# Designing a minibinder against a leotiomyceta EthD domain-containing protein

Target sequence: MSITLTFLYPNDADATHDLEYYKNFHMPLMQKHWAKYGLKRWTVSELLPNTDGSPVPYVFYGVIELESAEQLQAAFADAAGDEMANDVKNYTSVKPAVLVGKIVRDVQL

Starting binder: MYVAERYAAGTPEERREAHADKLRELIEMAKPEQREVFRKALDVVEGGGESISEVIEELEGLDLDDDVLYFRTANLVSVLRLRRR

Structure prediction before any mutation:
């Protein structure tokens, strides 16, 4: 059963974020280390401004899809995780929310 | 690296032991006042009677400043959520 790991970066008032670093360096660093653990795909999405001007709750988010929960656990046990954790300060001043999910329906159009 | 290899190739018991070893590292990284929550998580991993849901709630309530500790704890919560059935 495929699983997702989602990282949501809060739009806190004093926060700084670097989407170009995240999408071009941090997520490729994740791919380099996690490809061997059943990495299926990943995406980075930027939240667009609300049409009424109200602030969006997150500035951007990443979604990582893995083949299985066992492979995710193996990836978490890899010491490369600390390198990735230490890279976070290079693109954001706030820590993301981290959400694990199971893909319960997957439709290819 | 050694722990990741045990995860990749190990039996269910070897994977549990690798998870427990990683959690013992977390306990050493945590501030003294936060260690009890991580010890409860270790008890769950080792087959103890602690409530998985209560341990997750306590872990999520911690104020963790260190990036490595933060993400290792988020990883632990994710693993515990996947075990909860």
């Amino acid at each position: 059963m495929s699983i997702t790991l989602t990282f949501l970066y809060p739009n806190d008032a004093d926060a700084t974020h670097d989407l170009e670093y995240y999408k071009n360096f941090h997520m490729p660093l994740m791919q380099k280390h996690w490809a061997k653990y059943g990495l299926k795909r990943w995406t980075v999405s930027e939240l667009l401004p609300n049409t009424d001007g109200s602030p969006v709750p997150y500035v951007f988010y990443g979604v990582i899809e893995l083949e299985s929960a066992e492979q995710l656990q193996a990836a978490f046990a890899d010491a490369a995780g600390d390198e990735m954790a230490n890279d976070v300060k290079n693109y954001t001043s706030v820590k993301p929310a981290v959400l694990v999910g199971k893909i319960v329906r997957d439709v290819q159009l | 690296m050694y722990v990741a290899e045990r995860y990749a190739a190990g039996t269910p018991e070897e994977r549990r032991e690798a998870h427990a070893d990683k959690l013992r590292e977390l306990i050493e990284m945590a501030k003294p006042e936060q260690r009890e929550v991580f010890r409860k998580a270790l008890d769950v991993v080792e087959g103890g009677g602690e409530s998985i849901s209560e341990v997750i709630e306590e872990l999520e309530g911690l104020d963790l400043d260190d990036d490595v500790l933060y993400f290792r704890t988020a990883n632990l919560v994710s693993v515990l959520r996947l075990r909860r059935r």

All structures and effects on binding described here are computational predictions, not measurements.

## 1. Positions 23 and 75

With isoleucine in place of Leu23 and leucine in place of Asn75, the binder is predicted to bind better than the start. In binder helix 5, Leu75 keeps asparagine's contact with target Phe76 and adds target Trp34, aromatic neighbours that plausibly prefer a hydrocarbon to an amide. Ile23, in helix 2, newly grazes target Phe76, so either replacement may contribute. This variant becomes the incumbent, the design to beat.

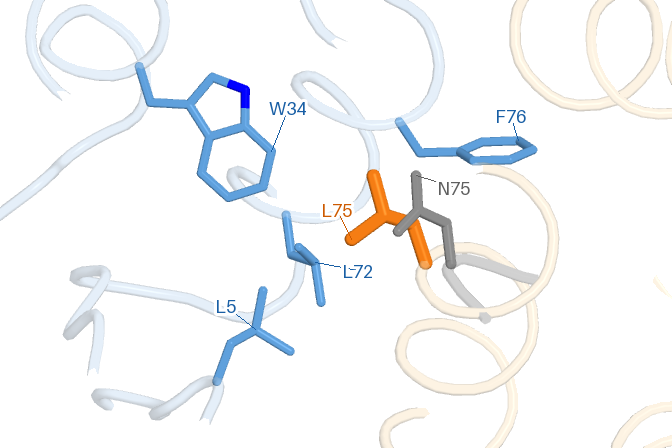
Leucine (new, orange) in place of Asn75 (old, gray), with target Trp34 and Phe76 (blue). These views use one predicted model apiece and draw its polar contacts as dashes; the description keeps to bonds found in a majority of the models.

## 2. Positions 15, 72, 74 and 76

This variant puts proline in place of Arg15, aspartate in place of Arg72, glycine in place of Ala74 and isoleucine in place of Leu76. It is predicted to bind far worse, with no reliable pose. Arg72 forms a salt bridge with target Asp82, which aspartate could repel. Proline and glycine may also destabilize their helices, and isoleucine may fit differently against target Phe76.

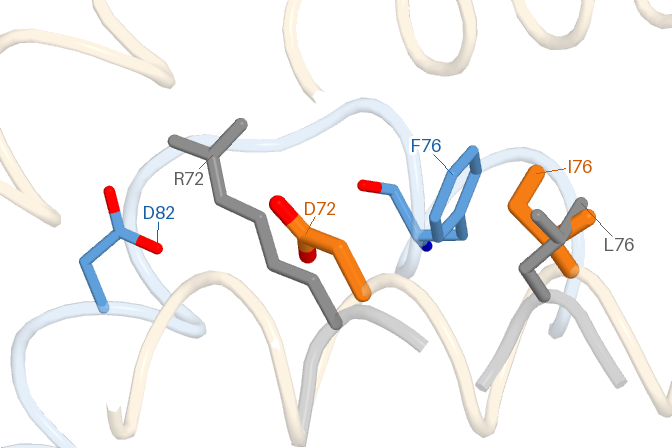
Aspartate in place of Arg72 and isoleucine in place of Leu76, overlaid on the incumbent's pose by target Phe76 and Asp82.

## 3. Positions 22, 64, 68 and 79

Glutamine in place of both Lys22 and Leu64, threonine in place of Val68 and phenylalanine in place of Val79 make predicted binding far worse. Thr68 gains a hydrogen bond to target Asn86, and Phe79 reaches target Ala69. However, binder positions 22 and 26 lose target Phe76, and Leu75 loses target Trp34. The additions apparently cannot repay the lost aromatic packing.

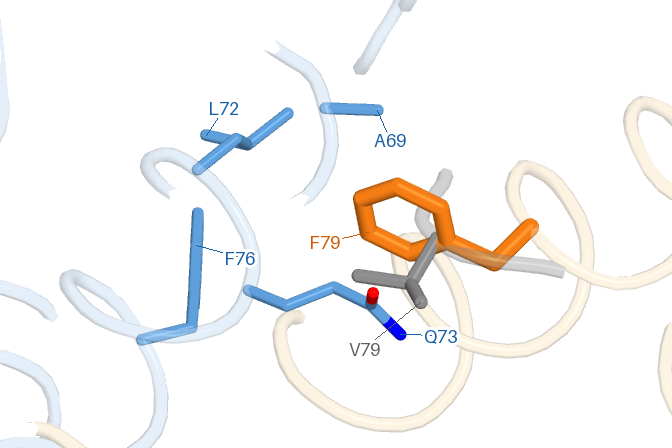
Phenylalanine in place of Val79, with target Ala69, Leu72 and Gln73.

## 4. Position 85

Glutamine in place of Arg85 leaves predicted binding about the same. The terminal arginine has no lasting partner, whereas glutamine rests against target Lys102. That contact seems to add little, and the incumbent stays.

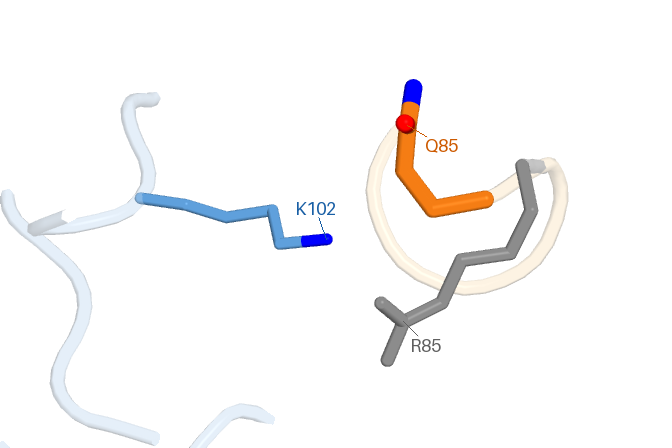
Glutamine in place of Arg85, beside target Lys102.

## 5. Positions 19 and 85

A variant with leucine in place of His19 and glutamine in place of Arg85 is predicted to bind about as well as the incumbent. Leucine covers target Gln73 and Phe76 as histidine does. Gln85 hydrogen-bonds to target Lys102, while binder Phe71 loses target Val88 and Pro96. Neither replacement is kept.

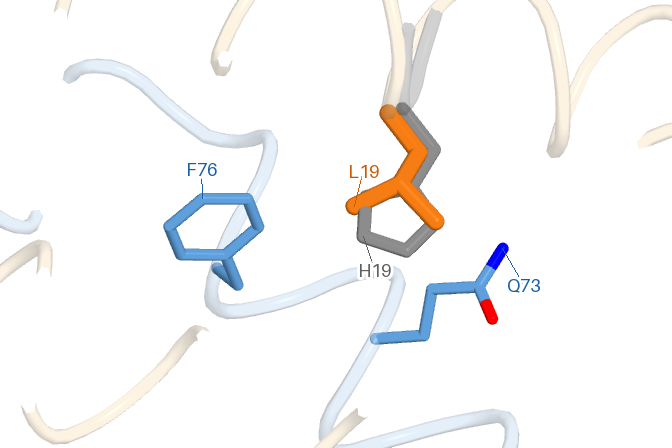
Leucine in place of His19, with target Gln73 and Phe76.

## 6. Positions 19, 26, 78 and 81

Next come leucine in place of His19, tryptophan in place of both Leu26 and Arg81, and arginine in place of Ser78. The variant is predicted to bind far worse, and its placement is uncertain. In the incumbent, Leu26 meets target Phe76, while Ser78 and Arg81 meet target Val100. Since Leu19 is tolerated in variant 5, crowding by the other replacements is a reasonable guess.

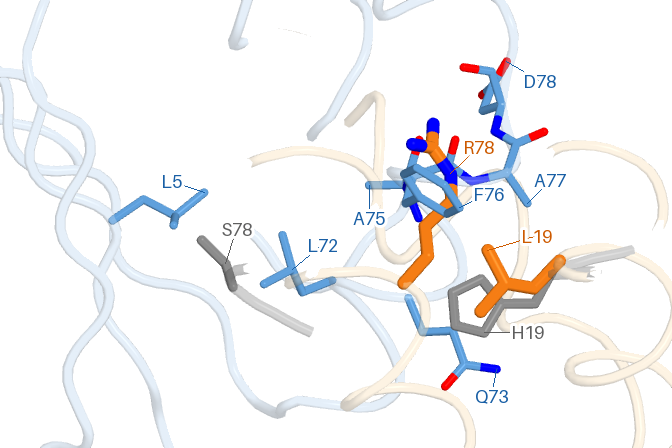
Arginine in place of Ser78 and leucine in place of His19, overlaid on the incumbent's pose near target Leu72, Gln73 and Phe76.

## 7. Positions 26, 66, 67 and 75

With tyrosine in place of Leu26, glutamate in place of Asp66, isoleucine in place of Asp67 and methionine in place of Leu75, the design is predicted to bind far worse. No dependable complex emerges. Isoleucine cannot maintain Asp67's salt bridge to target Lys95, and both replaced leucines contact target Phe76, so several causes are possible.

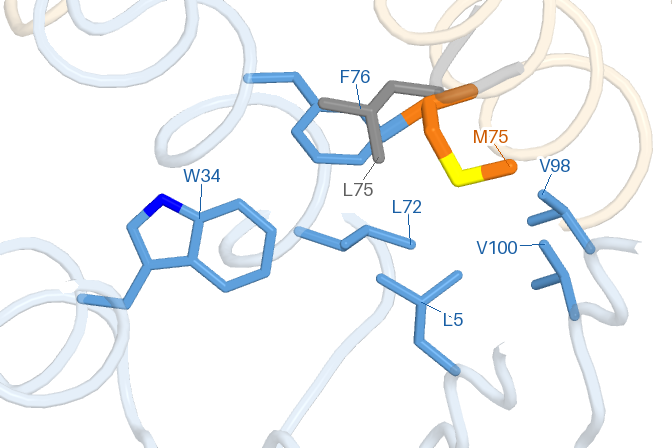
Methionine in place of Leu75, with target Trp34 and Phe76.

## 8. Positions 71 and 75

Tyrosine in place of Phe71 and serine in place of Leu75 give a variant predicted to bind worse. Tyrosine retains the ring's contacts with target Phe7, Ala85, Val88 and Pro96. Small, polar Ser75 misses target Trp34, and binder Leu26 loses target Phe76. This suggests, without isolating it, a need for nonpolar bulk at position 75.

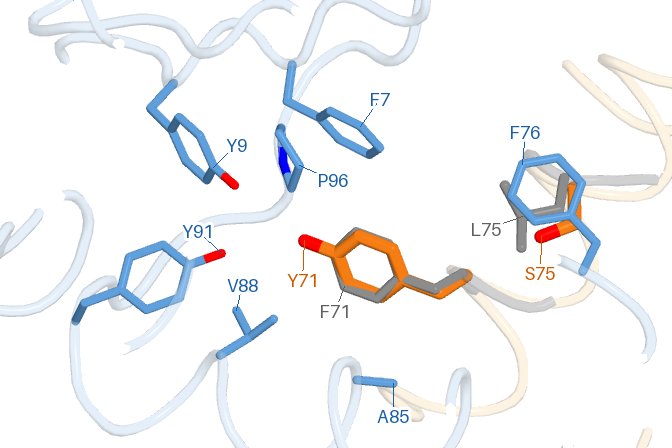
Tyrosine in place of Phe71 and serine in place of Leu75, with target Phe7, Phe76 and Val88.

## 9. Positions 76 and 82

Arginine in place of Leu76, with phenylalanine in place of Leu82, makes predicted binding far worse and leaves the pose unresolved. Leu76 lies against target Phe76, and Leu82 sits among target Ile3, Ala69, Val100 and Lys102. A charge at the first site or a bulky ring at the second could disrupt this largely nonpolar fit.

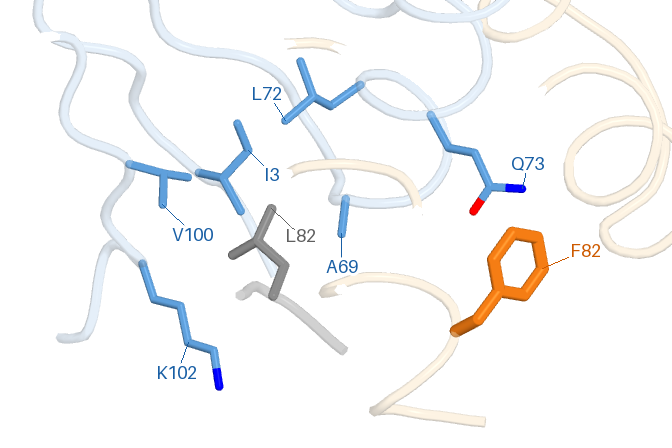
Phenylalanine in place of Leu82, overlaid on the incumbent's pose among target Ile3, Ala69 and Val100.

## 10. Position 76

Carrying only tyrosine in place of Leu76, the binder is predicted to bind far worse. No trustworthy pose remains. The larger, hydroxyl-bearing ring may not fit where leucine meets target Phe76.

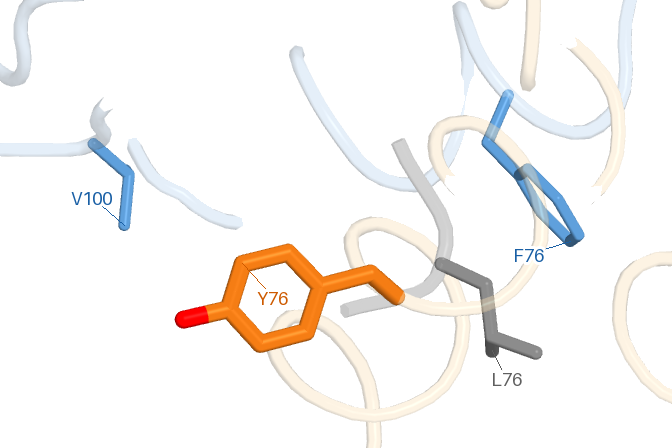
Tyrosine in place of Leu76, overlaid on the incumbent's pose near target Phe76 and Val100.

## 11. Positions 18 and 72

This variant has lysine in place of Ala18 and leucine in place of Arg72. It is predicted to bind far worse and cannot be placed reliably. Ala18 has no regular target partner, so losing Arg72's salt bridge to target Asp82 is the likelier cause, consistent with variant 2.

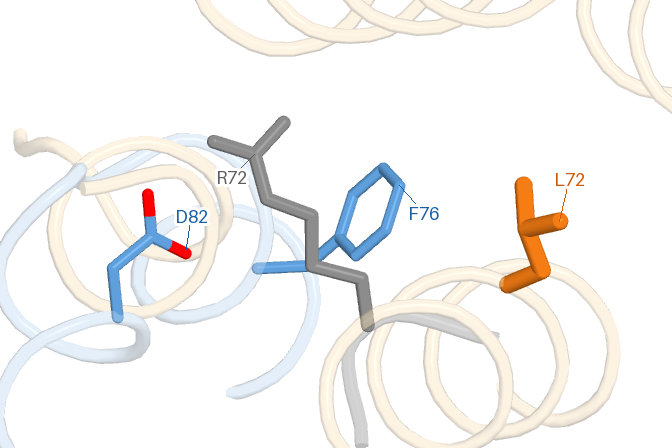
Leucine in place of Arg72, overlaid on the incumbent's pose by target Phe76 and Asp82.

## 12. Positions 22 and 71

With leucine in place of Lys22 and serine in place of Phe71, predicted binding is essentially unchanged. Leu22 preserves contact with target Phe76 and Ala77, but of the ring's partners, Ser71 keeps only target Ala85. New hydrogen bonds from binder Ala4 and Tyr7 to target Ala77 and Gln73, respectively, may compensate. The incumbent remains.

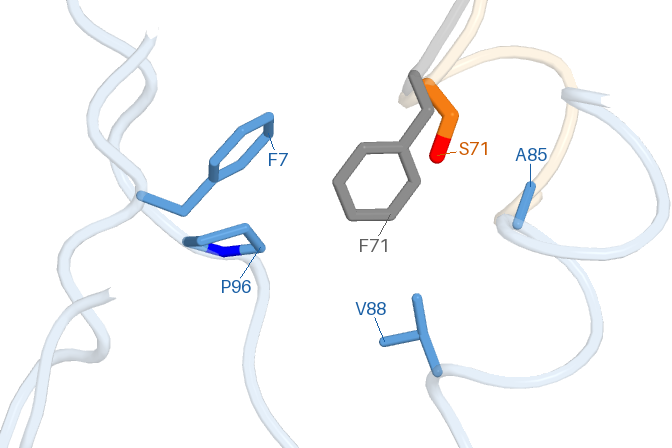
Serine in place of Phe71, with target Phe7, Ala85, Val88 and Pro96.

## 13. Position 76

Asparagine in place of Leu76 yields a design predicted to bind far worse, without a credible pose. Asparagine is near leucine in size but polar, which suggests that the site beside target Phe76 needs hydrophobic character as well as fit.

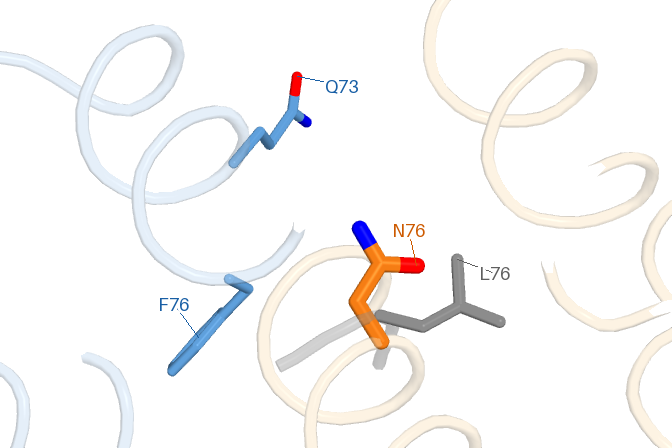
Asparagine in place of Leu76, with target Gln73 and Phe76.

## 14. Position 74

Given asparagine in place of Ala74, the binder is predicted to bind better. Both side chains touch target Val98, so the local contacts do not explain the gain. Elsewhere, binder Tyr7 picks up target Ala77 and a hydrogen bond to target Gln73, perhaps through a shift in pose. This variant becomes the incumbent.

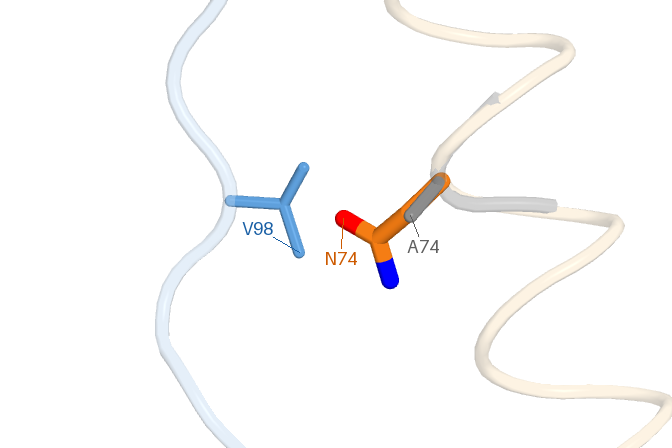
Asparagine in place of Ala74, beside target Val98.

## 15. Positions 70 and 78

A variant combining phenylalanine in place of Tyr70 with asparagine in place of Ser78 is predicted to bind far worse. Phe70 lies along target Lys95, Pro96 and Val98, but tyrosine's hydrogen bond to the target Pro96 backbone is gone. Position 78 still meets target Val100, while binder Arg81 loses it. Either the missing hydroxyl or the larger Asn78 could be responsible.

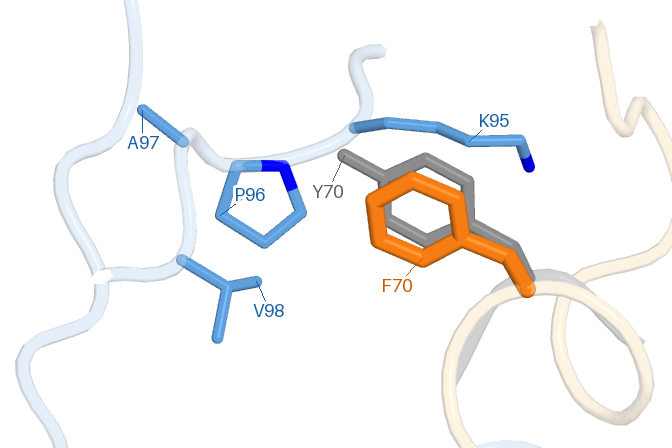
Phenylalanine in place of Tyr70, with target Lys95, Pro96 and Val98.

## 16. Positions 2, 19, 22 and 78

Here the binder takes aspartate in place of Tyr2, lysine in place of His19, arginine in place of Lys22 and isoleucine in place of Ser78. It is predicted to bind far worse. Arg22 adds a salt bridge to target Asp82 and Ile78 reaches target Leu72, yet binder Leu26 and Phe71 lose target Phe76 and Phe7, respectively. The new contacts may displace more useful packing.

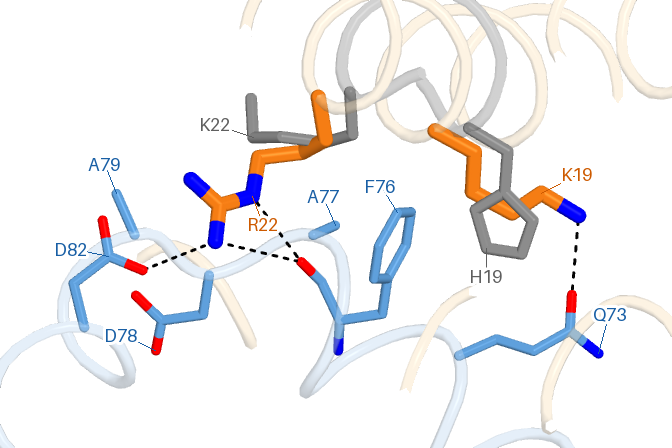
Arginine in place of Lys22 and lysine in place of His19, with target Gln73, Phe76 and Asp82.

## 17. Positions 2 and 85

With aspartate in place of Tyr2 and glutamine in place of Arg85, the design is predicted to bind worse. Both look favorable locally: Asp2 turns tyrosine's contact with target Lys36 into a salt bridge, and Gln85 removes a positive charge near target Lys102. Losses elsewhere, including binder His19's hydrogen bond to the target Gln73 backbone, may outweigh them.

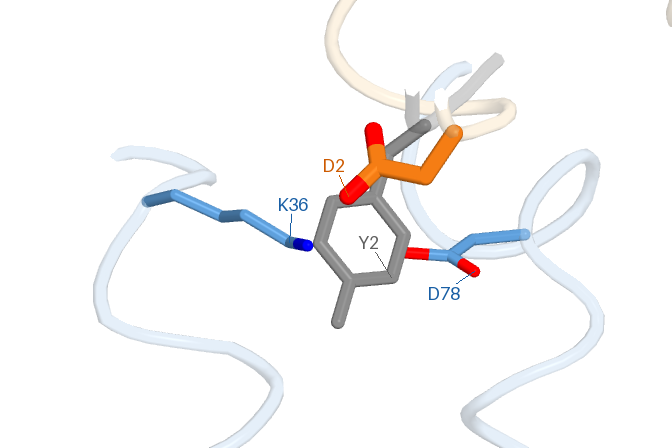
Aspartate in place of Tyr2, with target Lys36 and Asp78.

## 18. Positions 2, 3, 19 and 22

Aspartate in place of Tyr2, proline in place of Val3, leucine in place of His19 and glutamine in place of Lys22 together worsen predicted binding. Position 2 leaves target Lys36, and Leu19 lacks histidine's hydrogen bond to target Gln73. Binder Ile23 and Leu26 also lose target Phe76, plausibly loosening helix 2's hold.

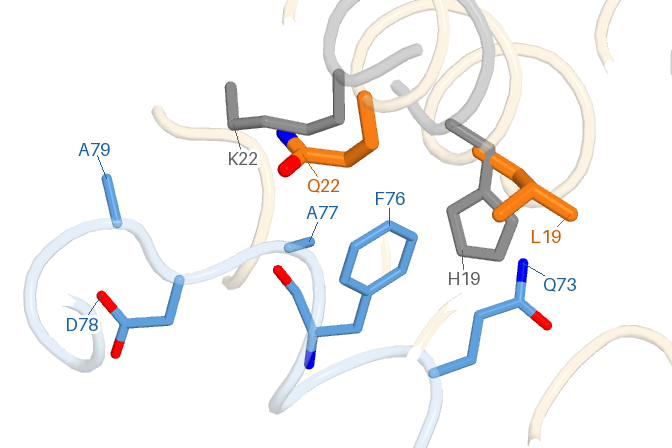
Glutamine in place of Lys22 and leucine in place of His19, with target Gln73, Phe76 and Ala77.

## 19. Positions 2, 18, 74 and 85

This variant carries aspartate in place of Tyr2, methionine in place of Ala18, alanine in place of Asn74 and glutamine in place of Arg85. It is predicted to bind better and becomes the incumbent. The longer Met18 settles against target Ala77, which alanine only brushes. Binder Arg15 gains a salt bridge to target Glu70, and binder Ala4 a backbone hydrogen bond to target Tyr37. Asp2 and Gln85 hardly reach the target. Comparison with variant 17 points to Met18, the restored Ala74 or both.

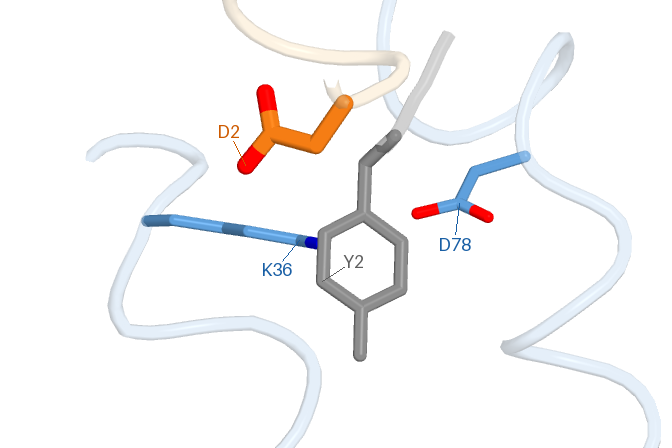
Aspartate in place of Tyr2, shown with target Lys36 and Asp78.

## What the predictions favor

Variant 19 is the best overall, predicted to bind far better than the start, with a confidently modelled interface. It differs from the start by Asp2, Met18, Ile23, Leu75 and Gln85.

Final binder: MDVAERYAAGTPEERREMHADKIRELIEMAKPEQREVFRKALDVVEGGGESISEVIEELEGLDLDDDVLYFRTALLVSVLRLRRQ

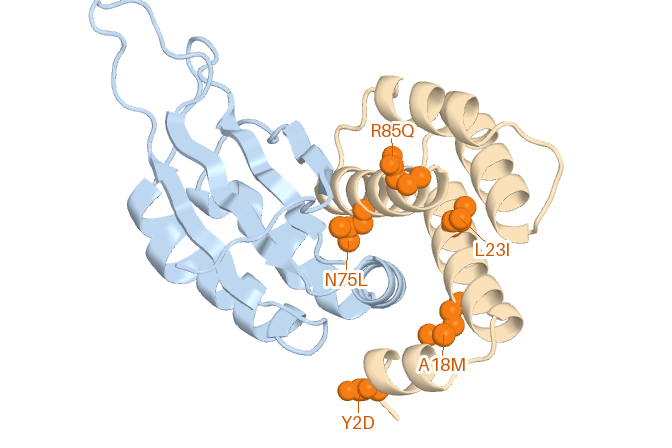
The final complex, with the target pale blue, the binder pale orange and side chains that differ from the start as orange spheres.

The predictions favor aliphatic side chains around target Phe76, supplied by binder Ile23, Leu26, Leu75 and Leu76, with Leu75 also reaching target Trp34. The evidence is clearest for Leu76, where tyrosine or asparagine alone is very costly. Further along helix 5, binder Val79 and Leu82 extend the nonpolar surface, and a small residue seems to suit position 78, beside target Val100.

Polar anchors also appear worth keeping: binder Arg72 with target Asp82, binder Asp67 with target Lys95, and binder Tyr70 with the target Pro96 backbone, although each is tested only alongside other replacements. Binder positions 71 and 85 look more tolerant, and position 74 accepts alanine or asparagine depending on context.

The predictions disfavor rings, charges or polar groups in place of the central leucines, extra bulk at position 78, and new hydrogen bonds or salt bridges that come at the expense of packing around target Phe76.